Mutating a minibinder against a cupin domain

The target is a cupin type-2 domain-containing protein from Alphaproteobacteria. Its binding site spans the strand from M1 to I7, neighbouring strands bearing Y25, S48 and T71, and loops bearing P21 and V73.

Target sequence: MIGIAEIAPNVSIGRHTHPGPESGYLIEGGFELLIDGEAPRMLKAGDSYKVPPRTVHDAKTGPEGAKVIATYVVEKGQPIASPAK

Starting binder, 89 residues: QFELLLALSAGGKSIKVRLYGFDEDDEEAMKQLSSFMIKEFVKQVKKKDAKKVIENFEESYEQAKKMTSKGAKINKSILKQLIEKLEAQ

Backbone model:
């Protein structure tokens, strides 16, 4: 799958997983990317990222929010994203 | 095309996601949508950023190597097309 996410300023999208890998590219704004087991990354427009399959992560936007283009490898009939603790 | 709000723990009103993917019942329409989105995606990637984006897409392809369902194969094909288009620009 490929998608465009528009994320409001100063929010967390919540801790979650995907069944397959995610790759993304920030086109506007930015967020703090929080991947379990990794140091936090501050991303801004022009930055790119990846999240391994079934890895708990979150994104927290700053004052500009974010616009992101992301790809996912998922299975038809499975959730694209699942909440995590 | 679909508009999916990710209603994760943050309360999905703060994010809107439009996702395009494979649908077995309408495979040709999904291929057309994927081609359109591939073109729109590559337009957004600045040339100076393309090398790193390509590397990340290659890693996603490799990490999905064992995912073999029809849907996963189409998603991997999208990754390959993105890489090819970015390299050509």
């Amino acid at each position: 799958m490929i998608g465009i996410a528009e994320i409001a300023p100063n929010v967390s999208i919540g801790r979650h997983t995907h069944p397959g890998p995610e790759s993304g590219y920030l086109i506007e704004g930015g967020f703090e990317l929080l991947i379990d087991g990794e140091a936090p990354r501050m991303l801004k427009a022009g930055d790119s990222y990846k999240v391994p399959p079934r890895t708990v992560h979150d994104a927290k936007t700053g004052p500009e929010g974010a616009k992101v283009i992301a790809t996912y490898v998922v299975e038809k009939g499975q959730p694209i994203a699942s909440p995590a603790k | 095309q679909f508009e999916l709000l990710l209603a994760l723990s943050a309360g999905g009103k703060s994010i809107k996601v439009r996702l395009y993917g494979f649908d077995e019942d309408d495979e040709e329409a999904m291929k057309q949508l994927s081609s359109f989105m591939i073109k729109e995606f590559v337009k957004q990637v600045k040339k100076k950023d393309a090398k790193k984006v390509i590397e990340n897409f290659e890693e996603s392809y490799e990490q999905a190597k064992k995912m073999t369902s029809k849907g996963a194969k189409i998603n991997k094909s999208i990754l390959k097309q993105l890489i090819e288009k970015l390299e050509a620009q």

All structures and binding outcomes here are computed by a model, not measured. Each step mutates the best binder so far, the incumbent, which is initially the starting design.

The first step changes G to M at position 21 and S to N at position 60. Binder G21 grazes target M1, and S60, in the second helix, rests on target P21. In this variant, the binder's predicted hold is weaker. No reliable pose emerges; either larger side chain may crowd the interface.

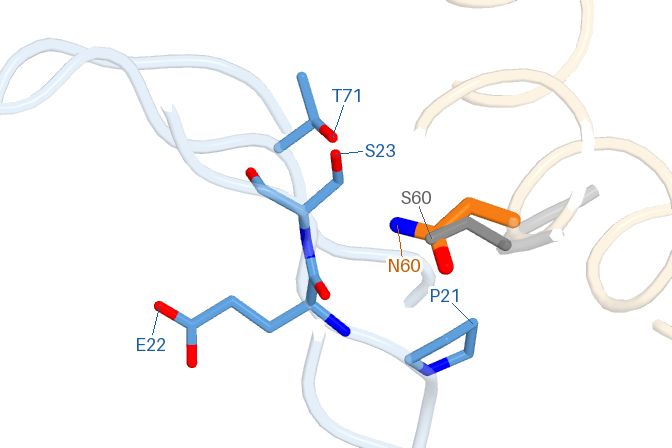
S to N at position 60 beside target P21 and S23, with the old side chain gray, the new one orange and target residues blue. Dashes in these pictures mark polar contacts in a single prediction; the discussion ignores those that don't recur across predictions.

Step 2 changes K to Q at position 16 and L to F at position 19. Binder K16 pairs its backbone with target E6, while L19 nestles against target M1, Y72 and I80. These mutations sharply reduce predicted binding. The pose is uncertain, but glutamine can keep backbone hydrogen bonds, so the bulky ring is the likelier cause.

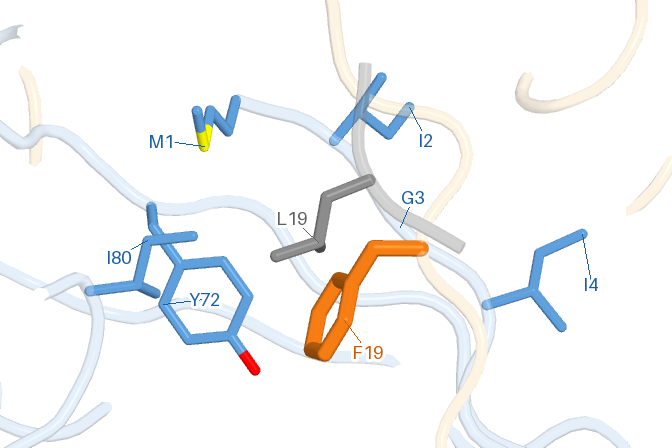
L to F at position 19, overlaid on the earlier pose near target M1, Y72 and I80.

Step 3 changes Y to N at position 20, E to Q at 24, Q to V at 63 and M to Q at 67. Binder Y20 pairs its backbone with target I2, and E24 skims target K76. Binder Q63 meets target P21, P52 and P53, while M67 covers target G20 and V73 to E75. Following these mutations, the complex shows impaired predicted binding. No placement is dependable, though shorter valine and polar glutamine may cover these loops poorly.

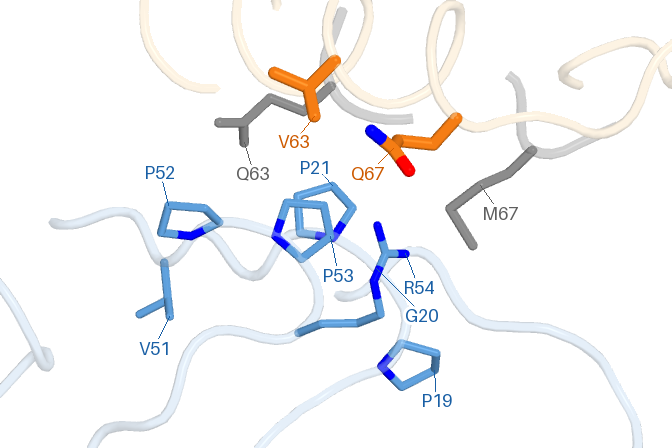
M to Q at position 67 and Q to V at 63, overlaid on the earlier pose near target G20, P21 and P53.

Step 4 changes S to L at position 60, against target P21, and L to I at position 79, against target T71. Interaction with the target is predicted to be disfavoured. Without a settled pose, excess bulk at 60 and altered branching at 79 both remain possible causes.

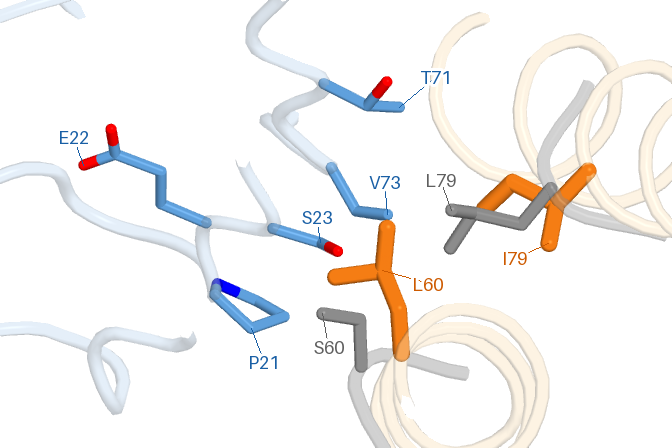
S to L at position 60 and L to I at 79, near target P21 and T71.

Step 5 changes Q to L at position 1, F to A at 57, S to T at 60 and N to P at 75. Binder Q1 has no lasting contact, F57 lies on target S23 and T71, and S60 on target P21. Binder N75 touches target V73 and hydrogen-bonds to the backbone of target M1 and V74. The modelled hold is weaker. The pose is unresolved, but alanine plausibly leaves a cavity, and proline cannot replace the amide's bonds.

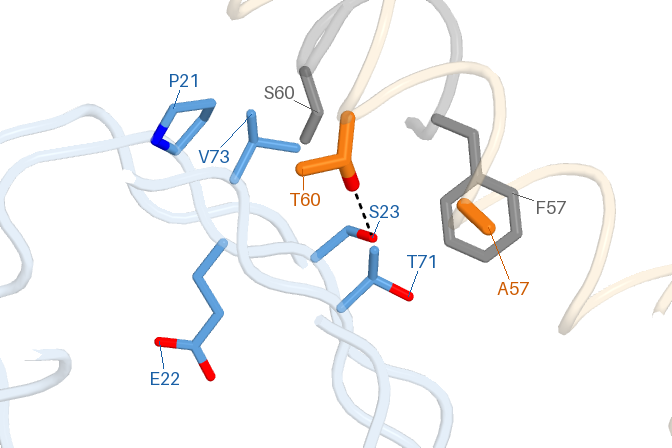
S to T at position 60 and F to A at 57, near target P21, S23 and T71.

Step 6 changes Q to N at position 44, N to S at 56, F to L at 57 and S to I at 60. Binder Q44 contacts target I27 and I69, and N56 hydrogen-bonds to target S48 and touches target K50. Positions 57 and 60 face target S23, T71 and P21. The combination reduces predicted binding. It yields no trustworthy pose; the shortened side chains may fall short while isoleucine takes too much room.

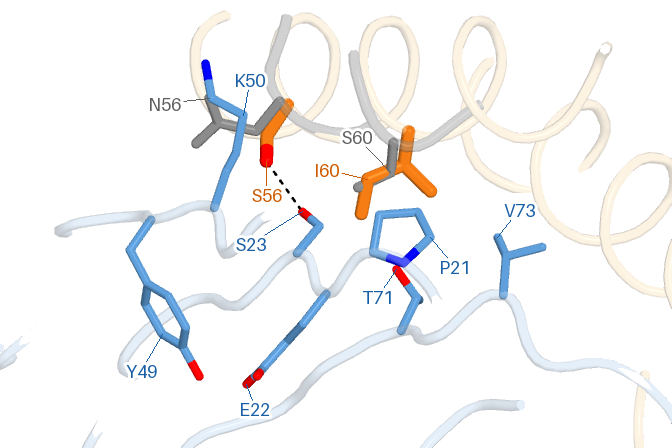
S to I at position 60 and N to S at 56, near target P21 and K50.

Step 7 changes S to T at position 14, F to R at 22, E to D at 24 and A to G at 72. Binder F22 makes no steady contact, while S14 brushes target A8, E24 target K76, and A72 target V73 to E75. The complex shows impaired computed binding. Binder T14 pairs with the backbone of target A8 and touches target V11, and binder R22 and D23 reach target M1 and K76, respectively. However, binder Q63 loses target P52, and M67 loses target G20 and V73 while gaining P53. Glycine may loosen the third helix and disturb this packing.

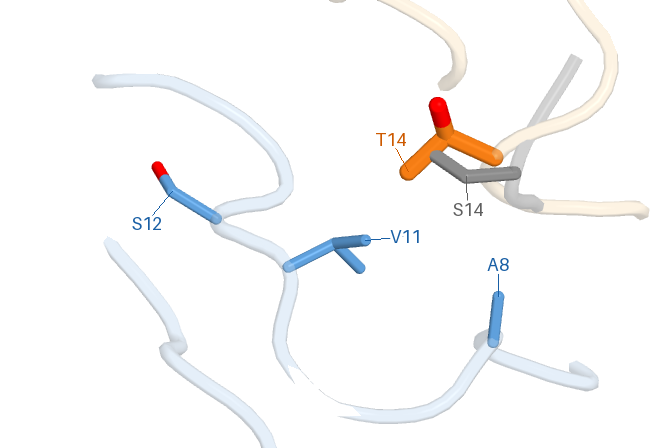
S to T at position 14, near target A8 and V11.

Step 8 changes S to D at position 60, against target P21, and I to L at 78, which only skims target M1. Binding is predicted to be disfavoured. No clear pose forms, but burying a carboxylate beside proline and near target E22 could be costly.

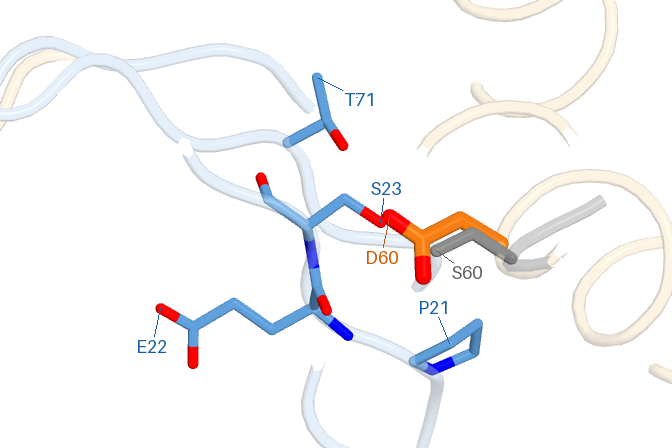
S to D at position 60, overlaid on the earlier pose near target P21 and E22.

Step 9 changes L to I at position 8, S to L at 60, K to A at 76 and L to K at 82. Binder L8 touches target I13 and H16; the others touch target P21, V73 and I2, respectively. The predicted hold is weaker, and the pose unreliable. Every larger residue tried at 60 has accompanied a loss, suggesting limited room, although none was tested alone.

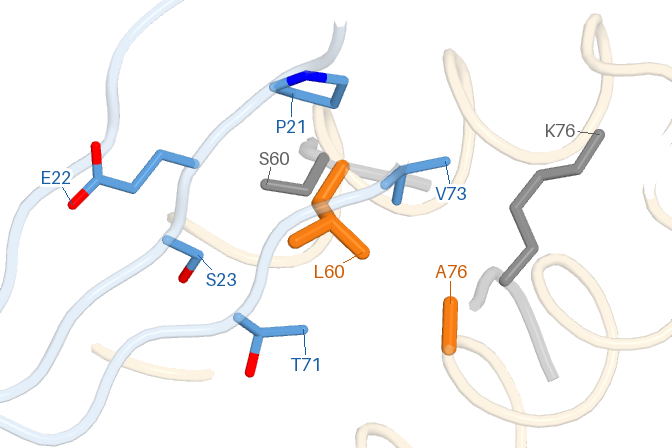
S to L at position 60 and K to A at 76, near target P21 and V73.

Step 10 changes E to P at position 24, at the edge of target K76, and N to Q at 75, whose amide bonds to the backbone of target M1 and V74. The pair leaves predicted binding about the same, and the incumbent stays. Binder Q75 keeps those bonds and adds packing on target M1, while binder P24 touches target K76 and binder D25 forms a salt bridge with it. The longer amide appears tolerated, though the added contacts bring no clear benefit.

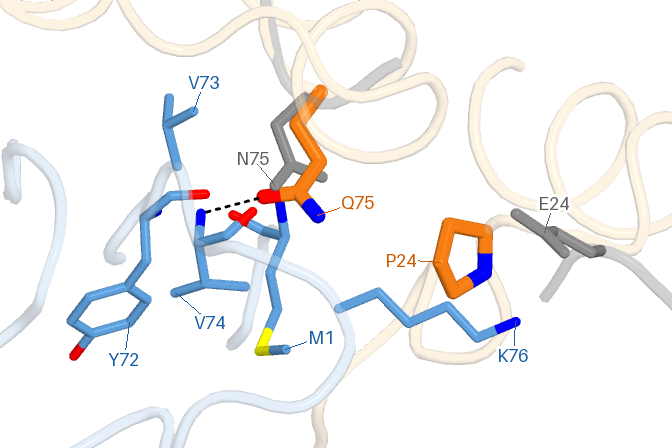
N to Q at position 75 and E to P at 24, near target M1, V74 and K76.

Step 11 changes A to G at position 29, which has no steady target contact, and S to A at 60, on target P21. The complex shows improved predicted binding, and this variant becomes the incumbent. Binder A60 still meets target P21, G29 stays off the interface, and F22 now touches target M1. A methyl group probably suits the proline ring, staying small without burying a hydroxyl, although the two mutations are not separated.

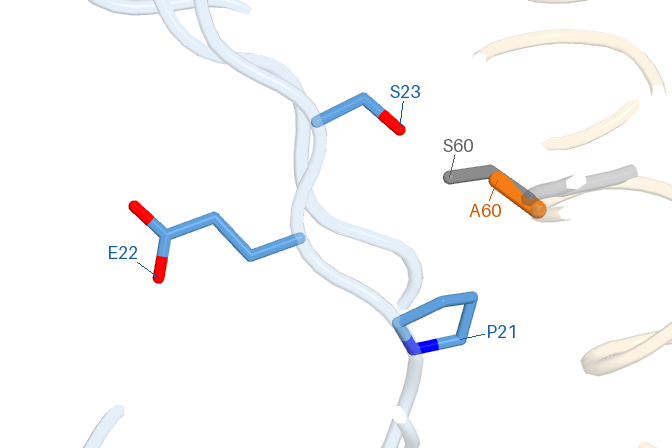
S to A at position 60, near target P21 and S23.

Step 12 changes L to F at position 19 and K to L at 52. In the new incumbent, L19 rests on target M1 and K52 grazes target S48. Interaction is predicted to be strongly disfavoured, with no credible pose. Both variants carrying phenylalanine at 19 fare badly, suggesting that the ring does not fit.

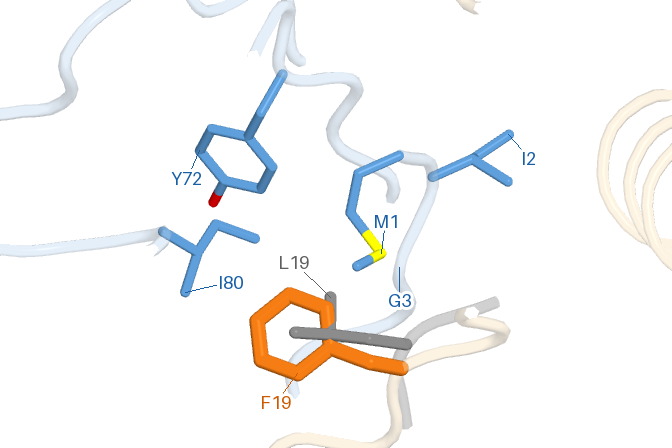
L to F at position 19, near target M1, Y72 and I80.

Step 13 changes I to V at position 15, K to E at 16, D to R at 49 and K to P at 76. Binder I15 contacts target I7 and I13, K16 pairs with target E6, and K76 touches target V73. Binder D49 hydrogen-bonds to target Y25 and lies against target G46. The predicted hold is much weaker. The pose is undetermined, but arginine removes a hydrogen-bond acceptor, glutamate may repel target E6, and proline could distort the third helix.

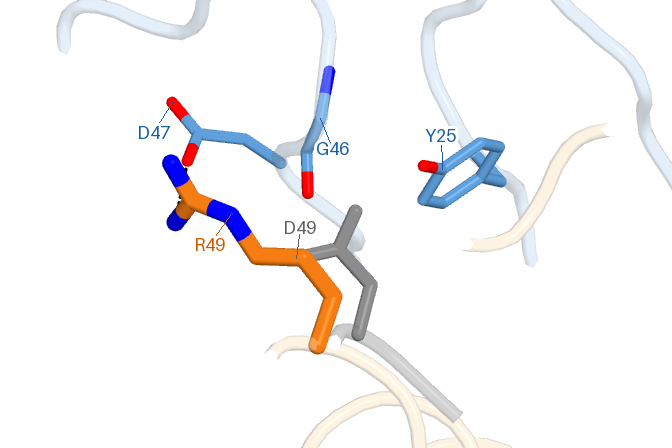
D to R at position 49, near target Y25 and G46.

Step 14 changes L to I at position 8, K to W at 13, R to I at 18 and A to L at 64. Binder L8 touches target H16, K13 skims target V11, R18 pairs with the backbone of target I4, and A64 sits against target P21 and V73. The set greatly reduces predicted binding. No firm pose identifies the cause, though leucine may overfill the space at 64.

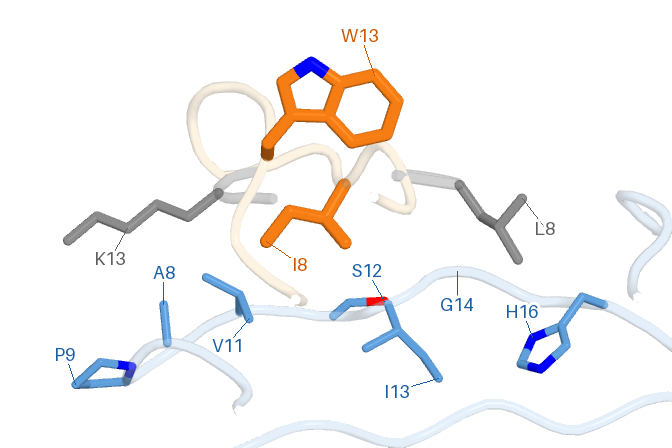
L to I at position 8 and K to W at 13, overlaid on the earlier pose near target V11, I13 and H16.

Step 15 changes G to K at position 11 and M to Y at 30, neither in steady contact with the target. The complex shows severely impaired predicted binding. Both new residues stay clear of the target, while binder L79 gains target V73 and binder F22 loses target M1. These shifts do not explain the drop; the binder's loop may need glycine's flexibility.

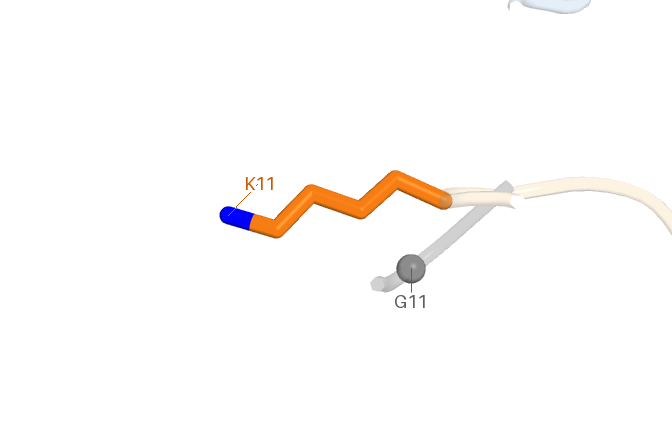
G to K at position 11, with no target residue close enough to draw.

Step 16 changes M to Y at position 30, Q to L at 63, N to Q at 75 and L to S at 82. Binder M30 has no steady contact, Q63 covers target P21, P52 and P53, and L82 grazes target T71. Binder N75 touches target M1 and V73 and bonds to the M1 backbone. Interaction is predicted to be favoured, and all four mutations enter the incumbent. Binder L63 covers the same prolines, Q75 bonds to the backbone of target V74, and Y30 and S82 brush target M1 and I2. Binder E24 gains a salt bridge with target K76. Leucine plausibly suits the nonpolar prolines, but no mutation is isolated. The tolerance of Y30 here casts suspicion on lysine 11 in step 15.

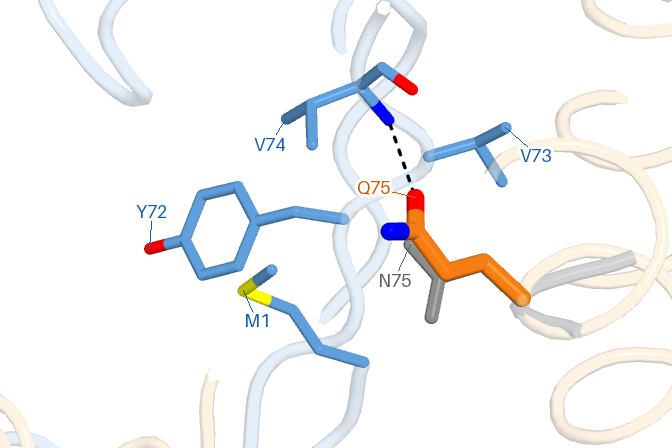
N to Q at position 75, near target M1, V73 and V74.

Step 17 changes L to F at position 8, K to M at 46, F to I at 57 and K to V at 76. Binder L8 touches target H16, the K46 backbone bonds to target Y25, F57 spans target S23, G24 and T71, and K76 meets target V73. The expected hold is far weaker, with no dependable pose. Like alanine and leucine earlier, isoleucine at 57 may fail to replace a flat ring.

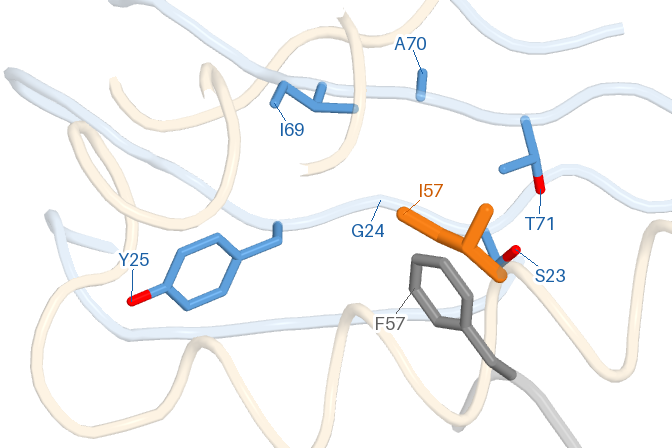
F to I at position 57, overlaid on the earlier pose near target S23, G24 and T71.

Step 18 changes R to M at position 18, E to Y at 40, M to Q at 67 and Q to T at 75. Binder R18 pairs with target I4, E40 skims target I69, M67 covers target G20 and V73 to E75, and Q75 bonds to target V74. The mutations markedly reduce predicted binding. Binder M18 keeps the backbone pairing, and Y40 reaches target I4, I27 and I69. However, binder Q67 only grazes target E75, and T75 trades its hydrogen bond for packing on target I2 and T71. The salt bridge to target K76 also disappears. Losing hold of this target loop probably outweighs the added packing.

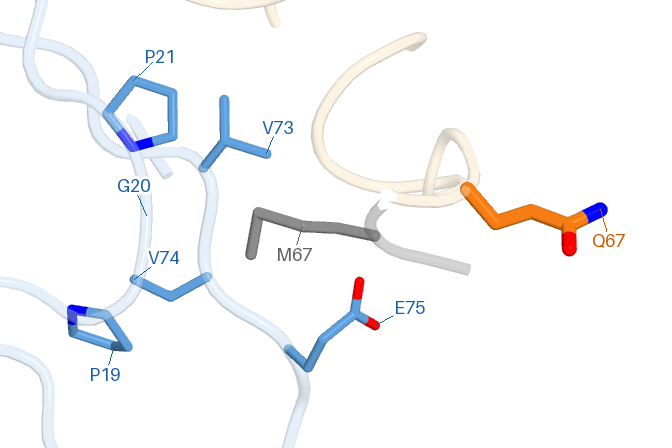
M to Q at position 67, near target G20, V73 and E75.

The best design is the step 16 variant, predicted to bind far better than the start, with a confidently modelled interface. It carries G29, Y30, A60, L63, Q75 and S82.

Final sequence: QFELLLALSAGGKSIKVRLYGFDEDDEEGYKQLSSFMIKEFVKQVKKKDAKKVIENFEEAYELAKKMTSKGAKIQKSILKQSIEKLEAQ

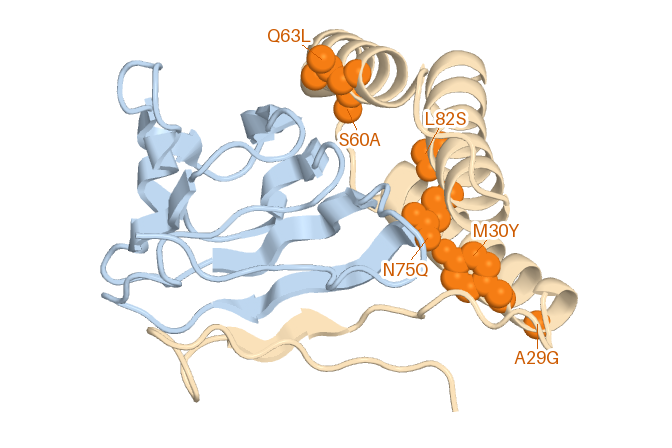
The final complex, with the target pale blue, the binder pale orange and side chains that differ from the start as orange spheres.

The predictions favour a binder that pairs its backbone at positions 14, 16 and 18 with target A8, E6 and I4. Nonpolar binder L19, M37 and F41 cover the start of that strand, F57 lies across target S23, G24 and T71, and D49 and N56 hydrogen-bond to target Y25 and S48. Around target P21 and V73, the favoured arrangement is alanine at 60 and 64, leucine at 63, methionine at 67 and an amide at 75 that reaches the target backbone.

The predictions argue against larger residues at 60 or 64, phenylalanine at 19, loss of the ring at 57, glutamine at 67 and lysine in place of glycine 11. Since every step combines mutations, each of these preferences remains an inference.